# Reshaping a minibinder for a plant UBC core domain

The surface covered here centres on a helix near the target's N-terminus, together with nearby loops and a little of a strand. It mixes hydrophobic side chains with polar and charged ones. The target is a UBC core domain-containing protein from flowering plants (Mesangiospermae), and the binder has 64 residues.

Target sequence: MGSEGSSVVVPRNFRLLQELERGEKGIGDGTVSYGMDDADDIYMQSWTGTIIGPPGTVHEGRIHQLKLFCGKDYPDNPPSVRFQTRINMTCVNQETGAVEPHLFPMLANWKREHTMEDVLIQLKREMMSPQNRKLTQPPEGNEEARVDQKGLVVRCCIV

Starting binder: MSEELERLLEAVVSLFRKIDEDYADYFDKNREPFLEPLEDLFKRPGKRSSKLIKFLEKIAKKAQ

Backbone model:
């Protein structure tokens, strides 16, 4: 048996219970938050996150809502993350709202110790980065889903 | 209080074991790692969230 420095592995469902409690208690200064969408979902897959746009950026004053989906292989694999509100960021697909893993290092190089909180905090940090802090933003509002030419869900503005 | 929480814990663990067929063998061989994180959640005095408790109660009902 190999000797590796790995600690005890927490199973998916217990890890998500810890995240549920963490999100309910509140996180840091309150500019990011998240919660489970359906209290009856024993698989704890669908979550909604919120990020308050940082001051000193074009995102200031905006409240961004995101869906996080923790699949069957979470946390060995990252969650899928999609902005529901309109936002222009380098790591976000403008048609789908998806945070693209190859453009967002935490998702590309995911480690099971990372959490949904970590993702939201890093997305907030990306809003403050030089390439994103002044990037022209679309009109504020929630986007409705639509399907693109490849059958992927895309967002459009909903009044 | 302690007795009801232990019943709730056992029901939650039992349901999770039933629905996670891929973990059945691993779970039988590694029970302590599954229990410790959940016990940590219940040992935090005054910090358990209402959503966590409500979710665990719903899990326990489905385990019956």
């Amino acid at each position: 048996m190999g000797s590796e420095g790995s600690s005890v592995v927490v199973p998916r469902n217990f890890r998500l219970l810890q995240e549920l409690e963490r999100g309910e208690k509140g996180i840091g200064d309150g500019t990011v938050s998240y919660g489970m969408d359906d209290a009856d979902d024993i698989y704890m897959q669908s979550w909604t996150g919120t990020i308050i746009g940082p001051p000193g950026t074009v995102h200031e004053g905006r409240i961004h809502q995101l869906k996080l989906f923790c699949g069957k292989d979470y946390p060995d694999n990252p969650p899928s993350v999609r902005f529901q509100t309109r936002i222009n960021m380098t790591c976000v697909n403008q048609e789908t709202g998806a945070v693209e893993p190859h453009l967002f290092p935490m998702l590309a190089n995911w480690k099971r110790e990372h959490t949904m909180e970590d993702v939201l905090i890093q997305l907030k940090r990306e809003m403050m980065s030089p390439q994103n802090r002044k990037l022209t933003q679309p009109p504020e509002g929630n986007e409705e889903a639509r399907v693109d030419q490849k059958g992927l869900v895309v967002r459009c503005c909903i009044v | 209080m302690s007795e009801e929480l232990e019943r709730l814990l056992e029901a939650v663990v039992s349901l999770f074991r039933k629905i996670d067929e891929d973990y059945a063998d691993y779970f039988d061989k590694n029970r302590e790692p599954f229990l410790e994180p959940l016990e940590d959640l219940f040992k935090r005095p005054g910090k358990r969230s209402s959503k966590l408790i409500k979710f665990l109660e719903k899990i326990a009902k489905k385990a019956q």

Every structure and outcome below is computed, and none is measured. Each round mutates the best design so far and is compared with it. The starting binder cannot be placed on the target with confidence.

## Round 1: Phe34Leu

Phe34Leu brings a predicted gain and is kept. The binder now takes a defined position, with Leu34 of its second helix against target Val8, Val10 and Pro11. The smaller leucine may fit this hydrophobic loop more easily, though there is no reliable earlier pose to compare.

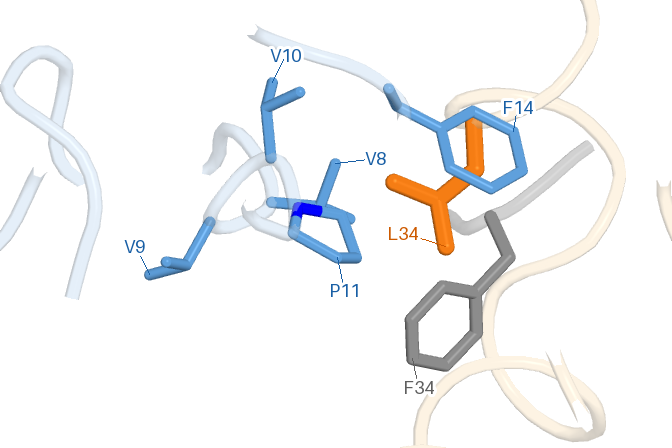
Phe34Leu beside target Val8, Val10 and Pro11, with the old side chain gray, the new one orange and target residues blue. These views use one predicted model apiece and draw its polar contacts as dashes; the description keeps to bonds found in a majority of the models.

## Round 2: Phe55Leu

Phe55Leu causes a large predicted loss and is dropped. From the binder's third helix, Phe55 lies against target Leu17, Leu20, Met36, Ala39, Asp41, Ile42 and Met44. With leucine the placement becomes uncertain, probably because it cannot fill this mostly hydrophobic pocket.

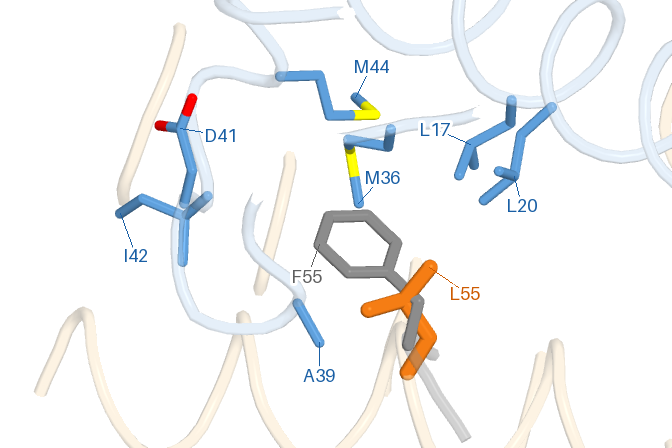
Phe55Leu, laid onto the earlier pose, among target Leu17, Leu20, Met36 and Met44.

## Round 3: Ile19Gln, Asp20Glu, Leu41Phe

Ile19Gln, Asp20Glu and Leu41Phe together give a predicted loss and are discarded. In the binder's first helix, Gln19 keeps isoleucine's contact with target Tyr43 but trades Ile42 for a hydrogen bond to Asn13. Binder Glu20 also hydrogen-bonds to Asn13, which aspartate only grazed, and position 41 still meets target Glu21. Binder Tyr23 leaves target Pro11. The new bonds may not repay the lost hydrophobic contact.

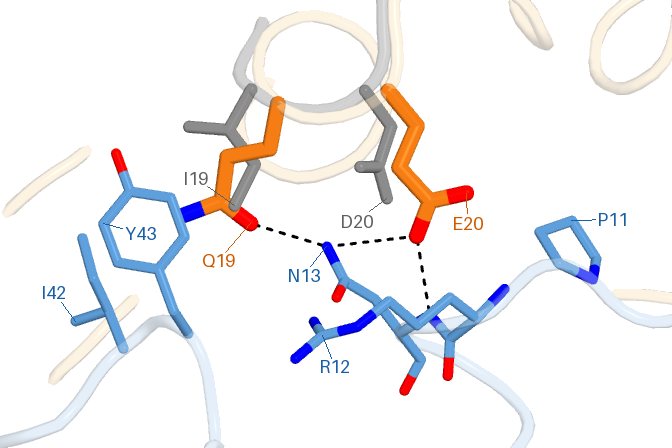
Ile19Gln and Asp20Glu near target Asn13, Ile42 and Tyr43.

## Round 4: Ile19Val, Lys58Phe, Lys62Gln

A large predicted loss follows Ile19Val, Lys58Phe and Lys62Gln, so none is kept. Previously, binder Ile19 touched target Ile42 and Tyr43, Lys58 formed a salt bridge with target Asp40, and Lys62 leaned on target Ile42. No reliable pose remains. Removing positive charge beside an acidic loop could contribute, as could shortening Ile19.

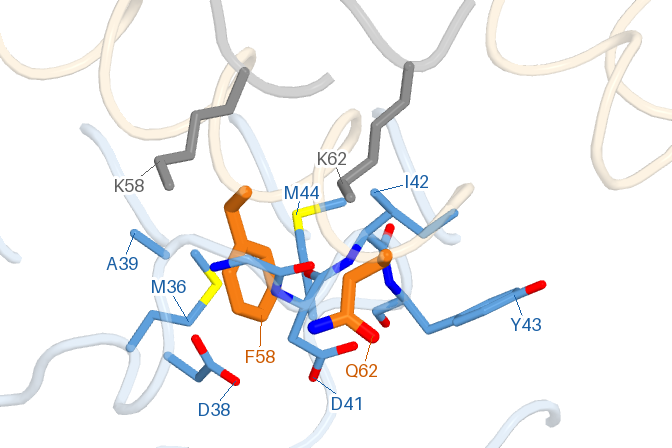
Lys62Gln and Lys58Phe, laid onto the earlier pose, near target Asp40 and Ile42.

## Round 5: Phe27Tyr, Leu52Ile

Phe27Tyr and Leu52Ile yield a predicted gain, and both carry forward. Binder Tyr27 adds target Pro11 to its contact with Phe14. Binder Ile52 retains target Leu17 and Glu21, reaches Leu20 and makes a backbone hydrogen bond to Glu24. Elsewhere, binder Asp20 bonds to the target's Asn13 backbone and Tyr23 to target Arg112, while contacts with target Val8 and Val9 fall away. Either mutation may improve the hydrophobic fit.

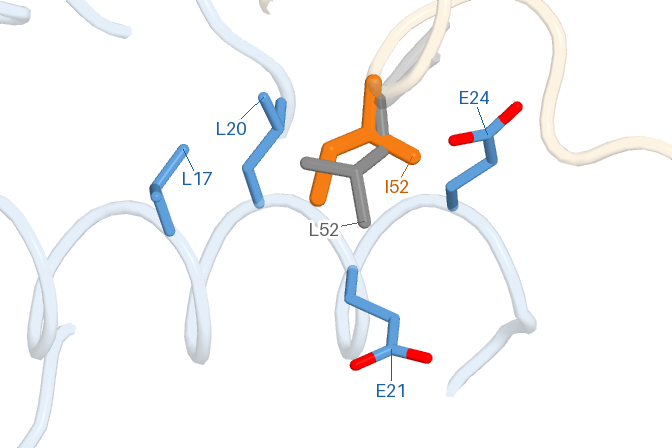
Leu52Ile beside target Leu17, Leu20, Glu21 and Glu24.

## Round 6: Phe55Val

With Phe55Val the predicted loss is large, and phenylalanine stays. Valine touches target Leu20, Met36 and Ala39 but misses Leu17 and Met44, and binder Ile59 leaves target Ile42. A short, branched side chain appears unable to span the pocket.

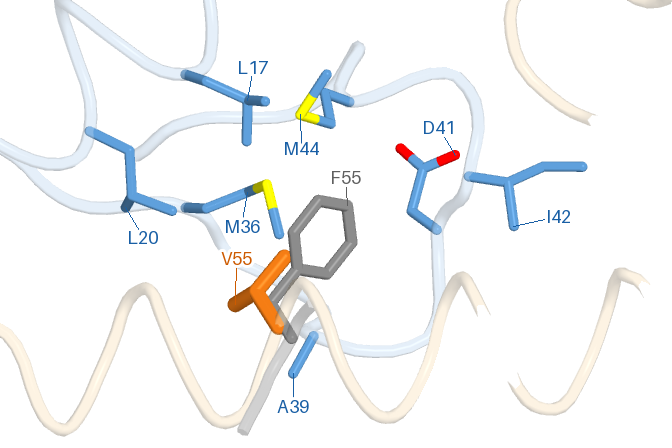
Phe55Val among target Leu17, Leu20, Met36, Ala39 and Met44.

## Round 7: Pro33Ala, Lys54Arg

Pro33Ala and Lys54Arg produce a predicted gain and are retained. Neither position consistently touches the target, before or after, and binder Ile52 and Lys62 lose hydrogen bonds to it. The contacts do not explain this result. Alanine may simply suit the second helix better than proline, which lacks a backbone NH.

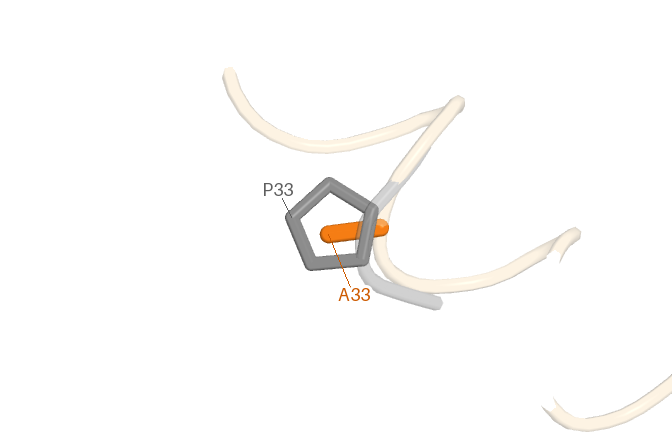
Pro33Ala, with no target residue close enough to draw.

## Round 8: Asp20His, Tyr23Arg, Phe55Tyr

Combining Asp20His, Tyr23Arg and Phe55Tyr gives a large predicted loss, and the set is rejected. Binder Asp20 had bonded to the target's Asn13 backbone, Tyr23 had met target Pro11, Arg12 and Arg112, and Phe55 had filled its pocket. The pose is now uncertain. Burying a hydroxyl at position 55 might be costly, but either loop mutation could be responsible.

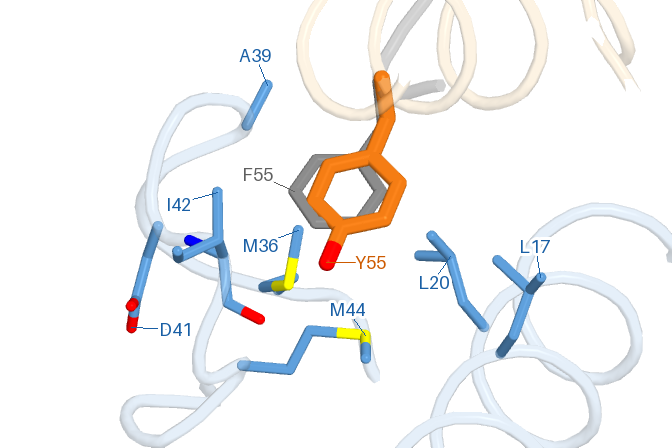
Phe55Tyr among target Leu17, Met36, Ala39 and Met44.

## Round 9: Asp20Gln, Tyr23Arg

Asp20Gln and Tyr23Arg also bring a large predicted loss and are dropped. Even with binder Phe55 intact, changing the loop that met target Pro11, Arg12, Asn13 and Arg112 leaves no dependable placement. Removing a negative charge and adding a positive one near the target's arginines plausibly creates repulsion.

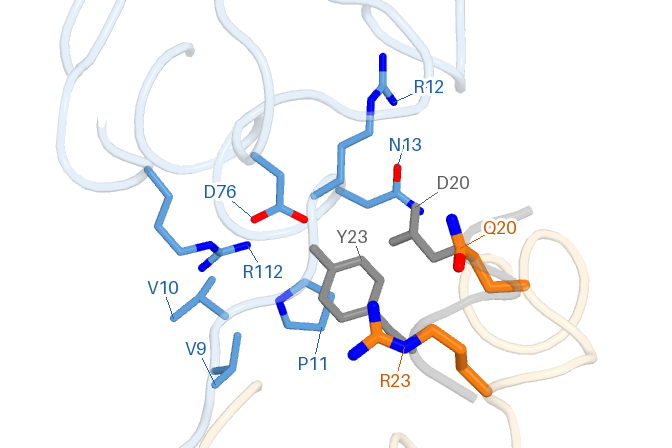
Tyr23Arg and Asp20Gln near target Arg12, Asn13 and Arg112.

## Round 10: Ile19Leu, Tyr23Arg, Leu34Gly

The result of Ile19Leu, Tyr23Arg and Leu34Gly is a large predicted loss, so all are discarded. The binder again has no settled position. Glycine removes the side chain that covered target Pro11 and Phe14 and tends to destabilize helices. Binder Arg23, or the reshaped residue 19 beside target Ile42 and Tyr43, may also contribute.

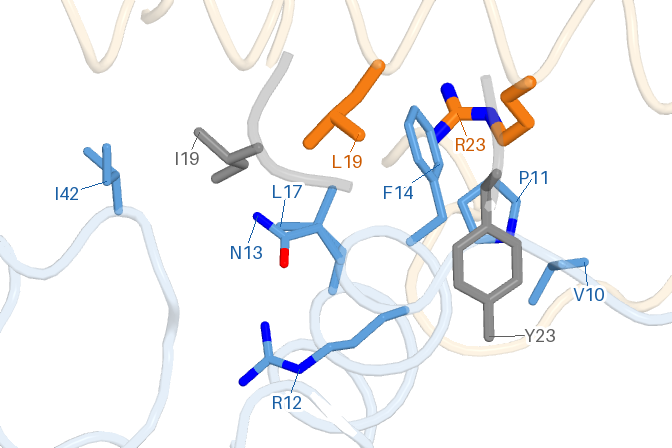
Tyr23Arg and Ile19Leu, laid onto the earlier pose, near target Pro11, Arg12 and Ile42.

## Round 11: Tyr23Asn, Leu38Met, Lys62Arg

Tyr23Asn, Leu38Met and Lys62Arg lead to a large predicted loss and are set aside. Binder Met38 preserves contact with target Phe14, and Arg62 stays on target Ile42 while bonding to the Asp40 backbone. Binder Asn23, however, makes none of tyrosine's contacts, and Asp20 leaves target Asn13. Losing the ring at position 23 is a plausible cause, though not an isolated one.

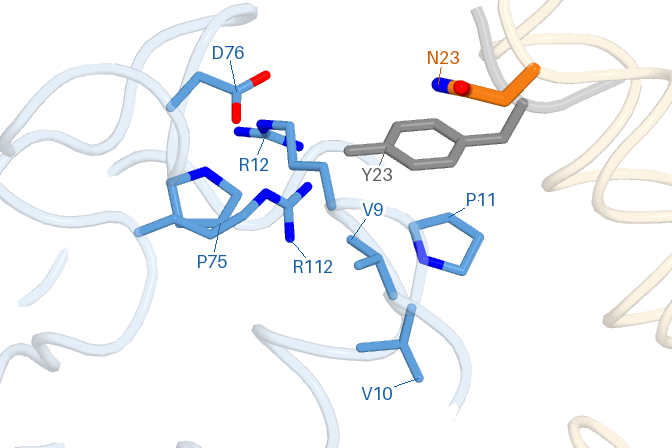
Tyr23Asn near target Pro11, Arg12 and Arg112.

## Round 12: Pro37Phe

Pro37Phe alone incurs a large predicted loss and is not kept. Where proline made no lasting contact, the new ring in the binder's second helix reaches target Phe14, Leu17 and Gln18. Meanwhile binder Tyr23 loses target Arg12, Leu34 loses Pro11 and Ile52 loses Leu17, although other contacts form. With these neighbours, the ring seems to displace existing packing.

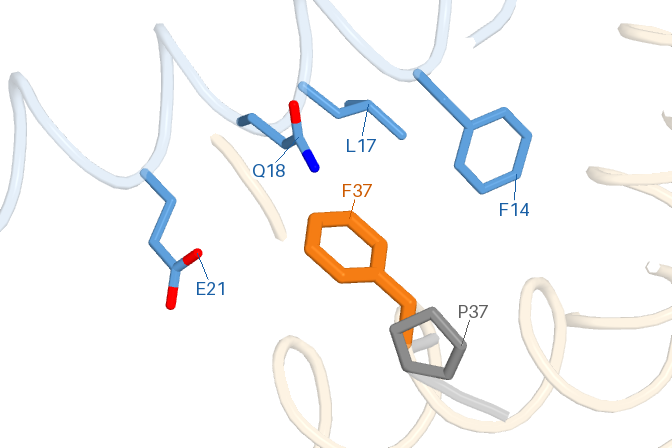
Pro37Phe beside target Phe14, Leu17 and Gln18.

## Round 13: Phe55Leu

Tried on the updated binder, Phe55Leu again shows a large predicted loss and is dropped. Leucine touches target Ile42 and Met44 but gives up Leu17, Met36 and Ala39, supporting the idea that this pocket needs the larger ring.

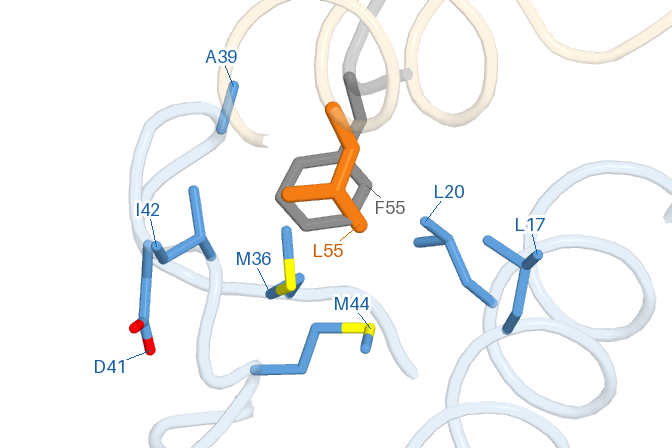
Phe55Leu among target Leu17, Met36, Ala39, Ile42 and Met44.

## Round 14: Pro37Phe, Leu41Phe, Pro45Val

Together, Pro37Phe, Leu41Phe and Pro45Val deliver a predicted gain and carry forward. Binder Phe37 meets target Phe14 and Gln18, Phe41 adds target Leu17 to Glu21, and Val45 reaches Glu21, which proline did not. The binder's loop rearranges: Asp20 bonds to the target's Arg12 backbone, Tyr23 bonds to target Asp76, and Asp22 approaches the like-charged target Asp73.

Since Pro37Phe alone lost ground, its value depends on its neighbours. Replacing both prolines may let the second helix lay its rings along the target helix.

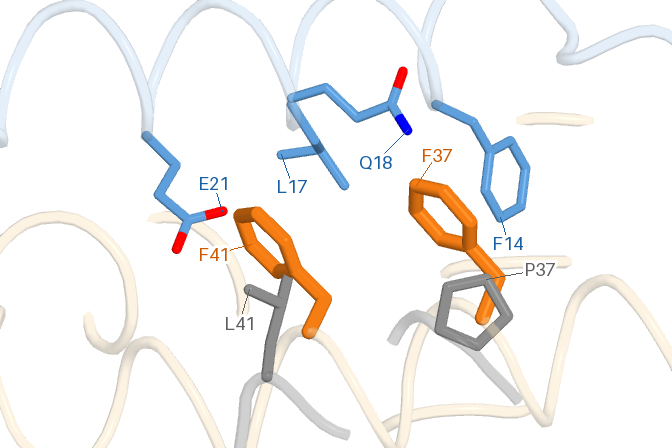
Leu41Phe and Pro37Phe, with the old binder laid onto the new pose, beside target Phe14, Leu17, Gln18 and Glu21.

## Round 15: Phe16His, Arg48Asn

Phe16His and Arg48Asn result in a large predicted loss and are rejected. Binder Phe16 covered target Asn13, Phe14 and Leu17, whereas histidine touches only Pro11. Binder Asn48 gives up arginine's salt bridge with target Glu21, and escaping the like-charged target Lys25 evidently does not compensate. Either the lost packing or the lost charge pair could matter.

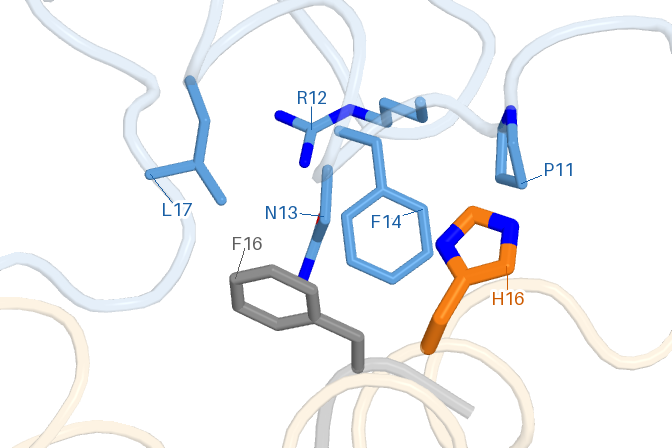
Phe16His near target Pro11, Asn13, Phe14 and Leu17.

## Round 16: Leu15Glu, Ile19Gln, Arg31Tyr

A predicted gain comes from Leu15Glu, Ile19Gln and Arg31Tyr, which are all kept. Binder Glu15 only brushes target Ile42, where leucine rested, and position 31 stays clear of the target. Binder Gln19 keeps target Tyr43 and hydrogen-bonds to Asn13 and the Ile42 backbone. Binder Phe16, Phe55 and Ile59 gain target Met44, Leu20 and Ile42, respectively.

Glutamine may help by bridging polar groups, but it also appeared in round 3's loss and is never tested alone.

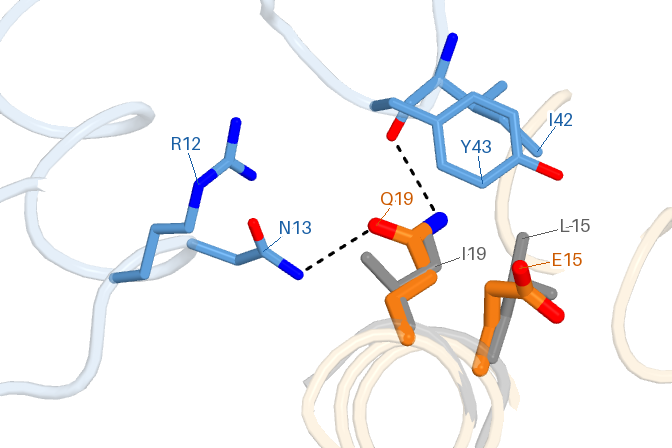
Ile19Gln and Leu15Glu near target Asn13, Ile42 and Tyr43.

## Round 17: Tyr27Trp, Phe41Leu

Tyr27Trp and Phe41Leu give a large predicted loss and are discarded. Binder position 27 still meets target Pro11 and Phe14, and position 41 still meets Leu17 and Glu21, so the contacts offer no explanation. Tryptophan may be too bulky, or Phe37 may need an aromatic neighbour, as round 12 hints.

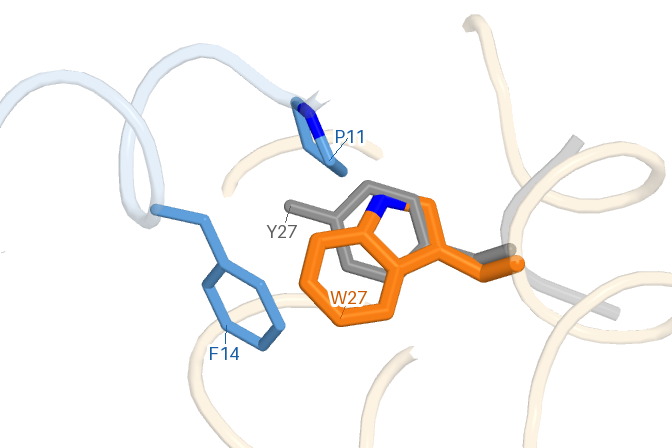
Tyr27Trp beside target Pro11 and Phe14.

## The final design

The best design overall comes from round 16. It has a confidently modelled interface and shows a large predicted gain over the start.

Final binder: MSEELERLLEAVVSEFRKQDEDYADYYDKNYEALLEFLEDFFKRVGKRSSKIIRFLEKIAKKAQ

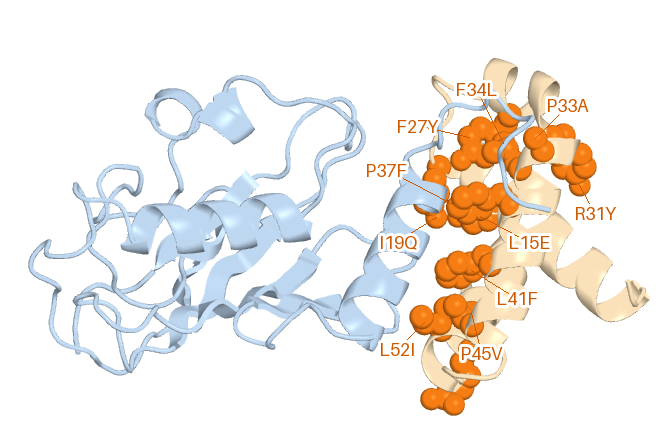
The final complex, with the target pale blue, the binder pale orange and side chains that differ from the start as orange spheres.

## What this target wants

The predictions most clearly favor phenylalanine at binder position 55, in the pocket lined by target Leu17, Leu20, Met36, Ile42 and Met44. Smaller aliphatic residues there bring large predicted losses.

They also favor hydrophobic cover from target Pro11 along the helix through Phe14 and Leu17 to Leu20, supplied by binder Phe16, Tyr27, Leu34, Leu38 and Ile52. Binder Phe37 and Phe41 extend this cover, but are favored only as a set with Val45.

Around the rim, the favored model uses polar partners. Binder Gln19 bonds to target Asn13, Tyr23 to Asp76 and Ser49 to Glu24, while binder Arg44 and Arg48 pair with target Glu21, and Lys58 with Asp40.

The predictions argue against shrinking position 55 or adding Phe37 alone. Less certainly, because the mutations came in groups, they disfavor replacing binder Phe16 or Tyr23, putting glycine at position 34, or removing the positive charges facing target Glu21 and Asp40.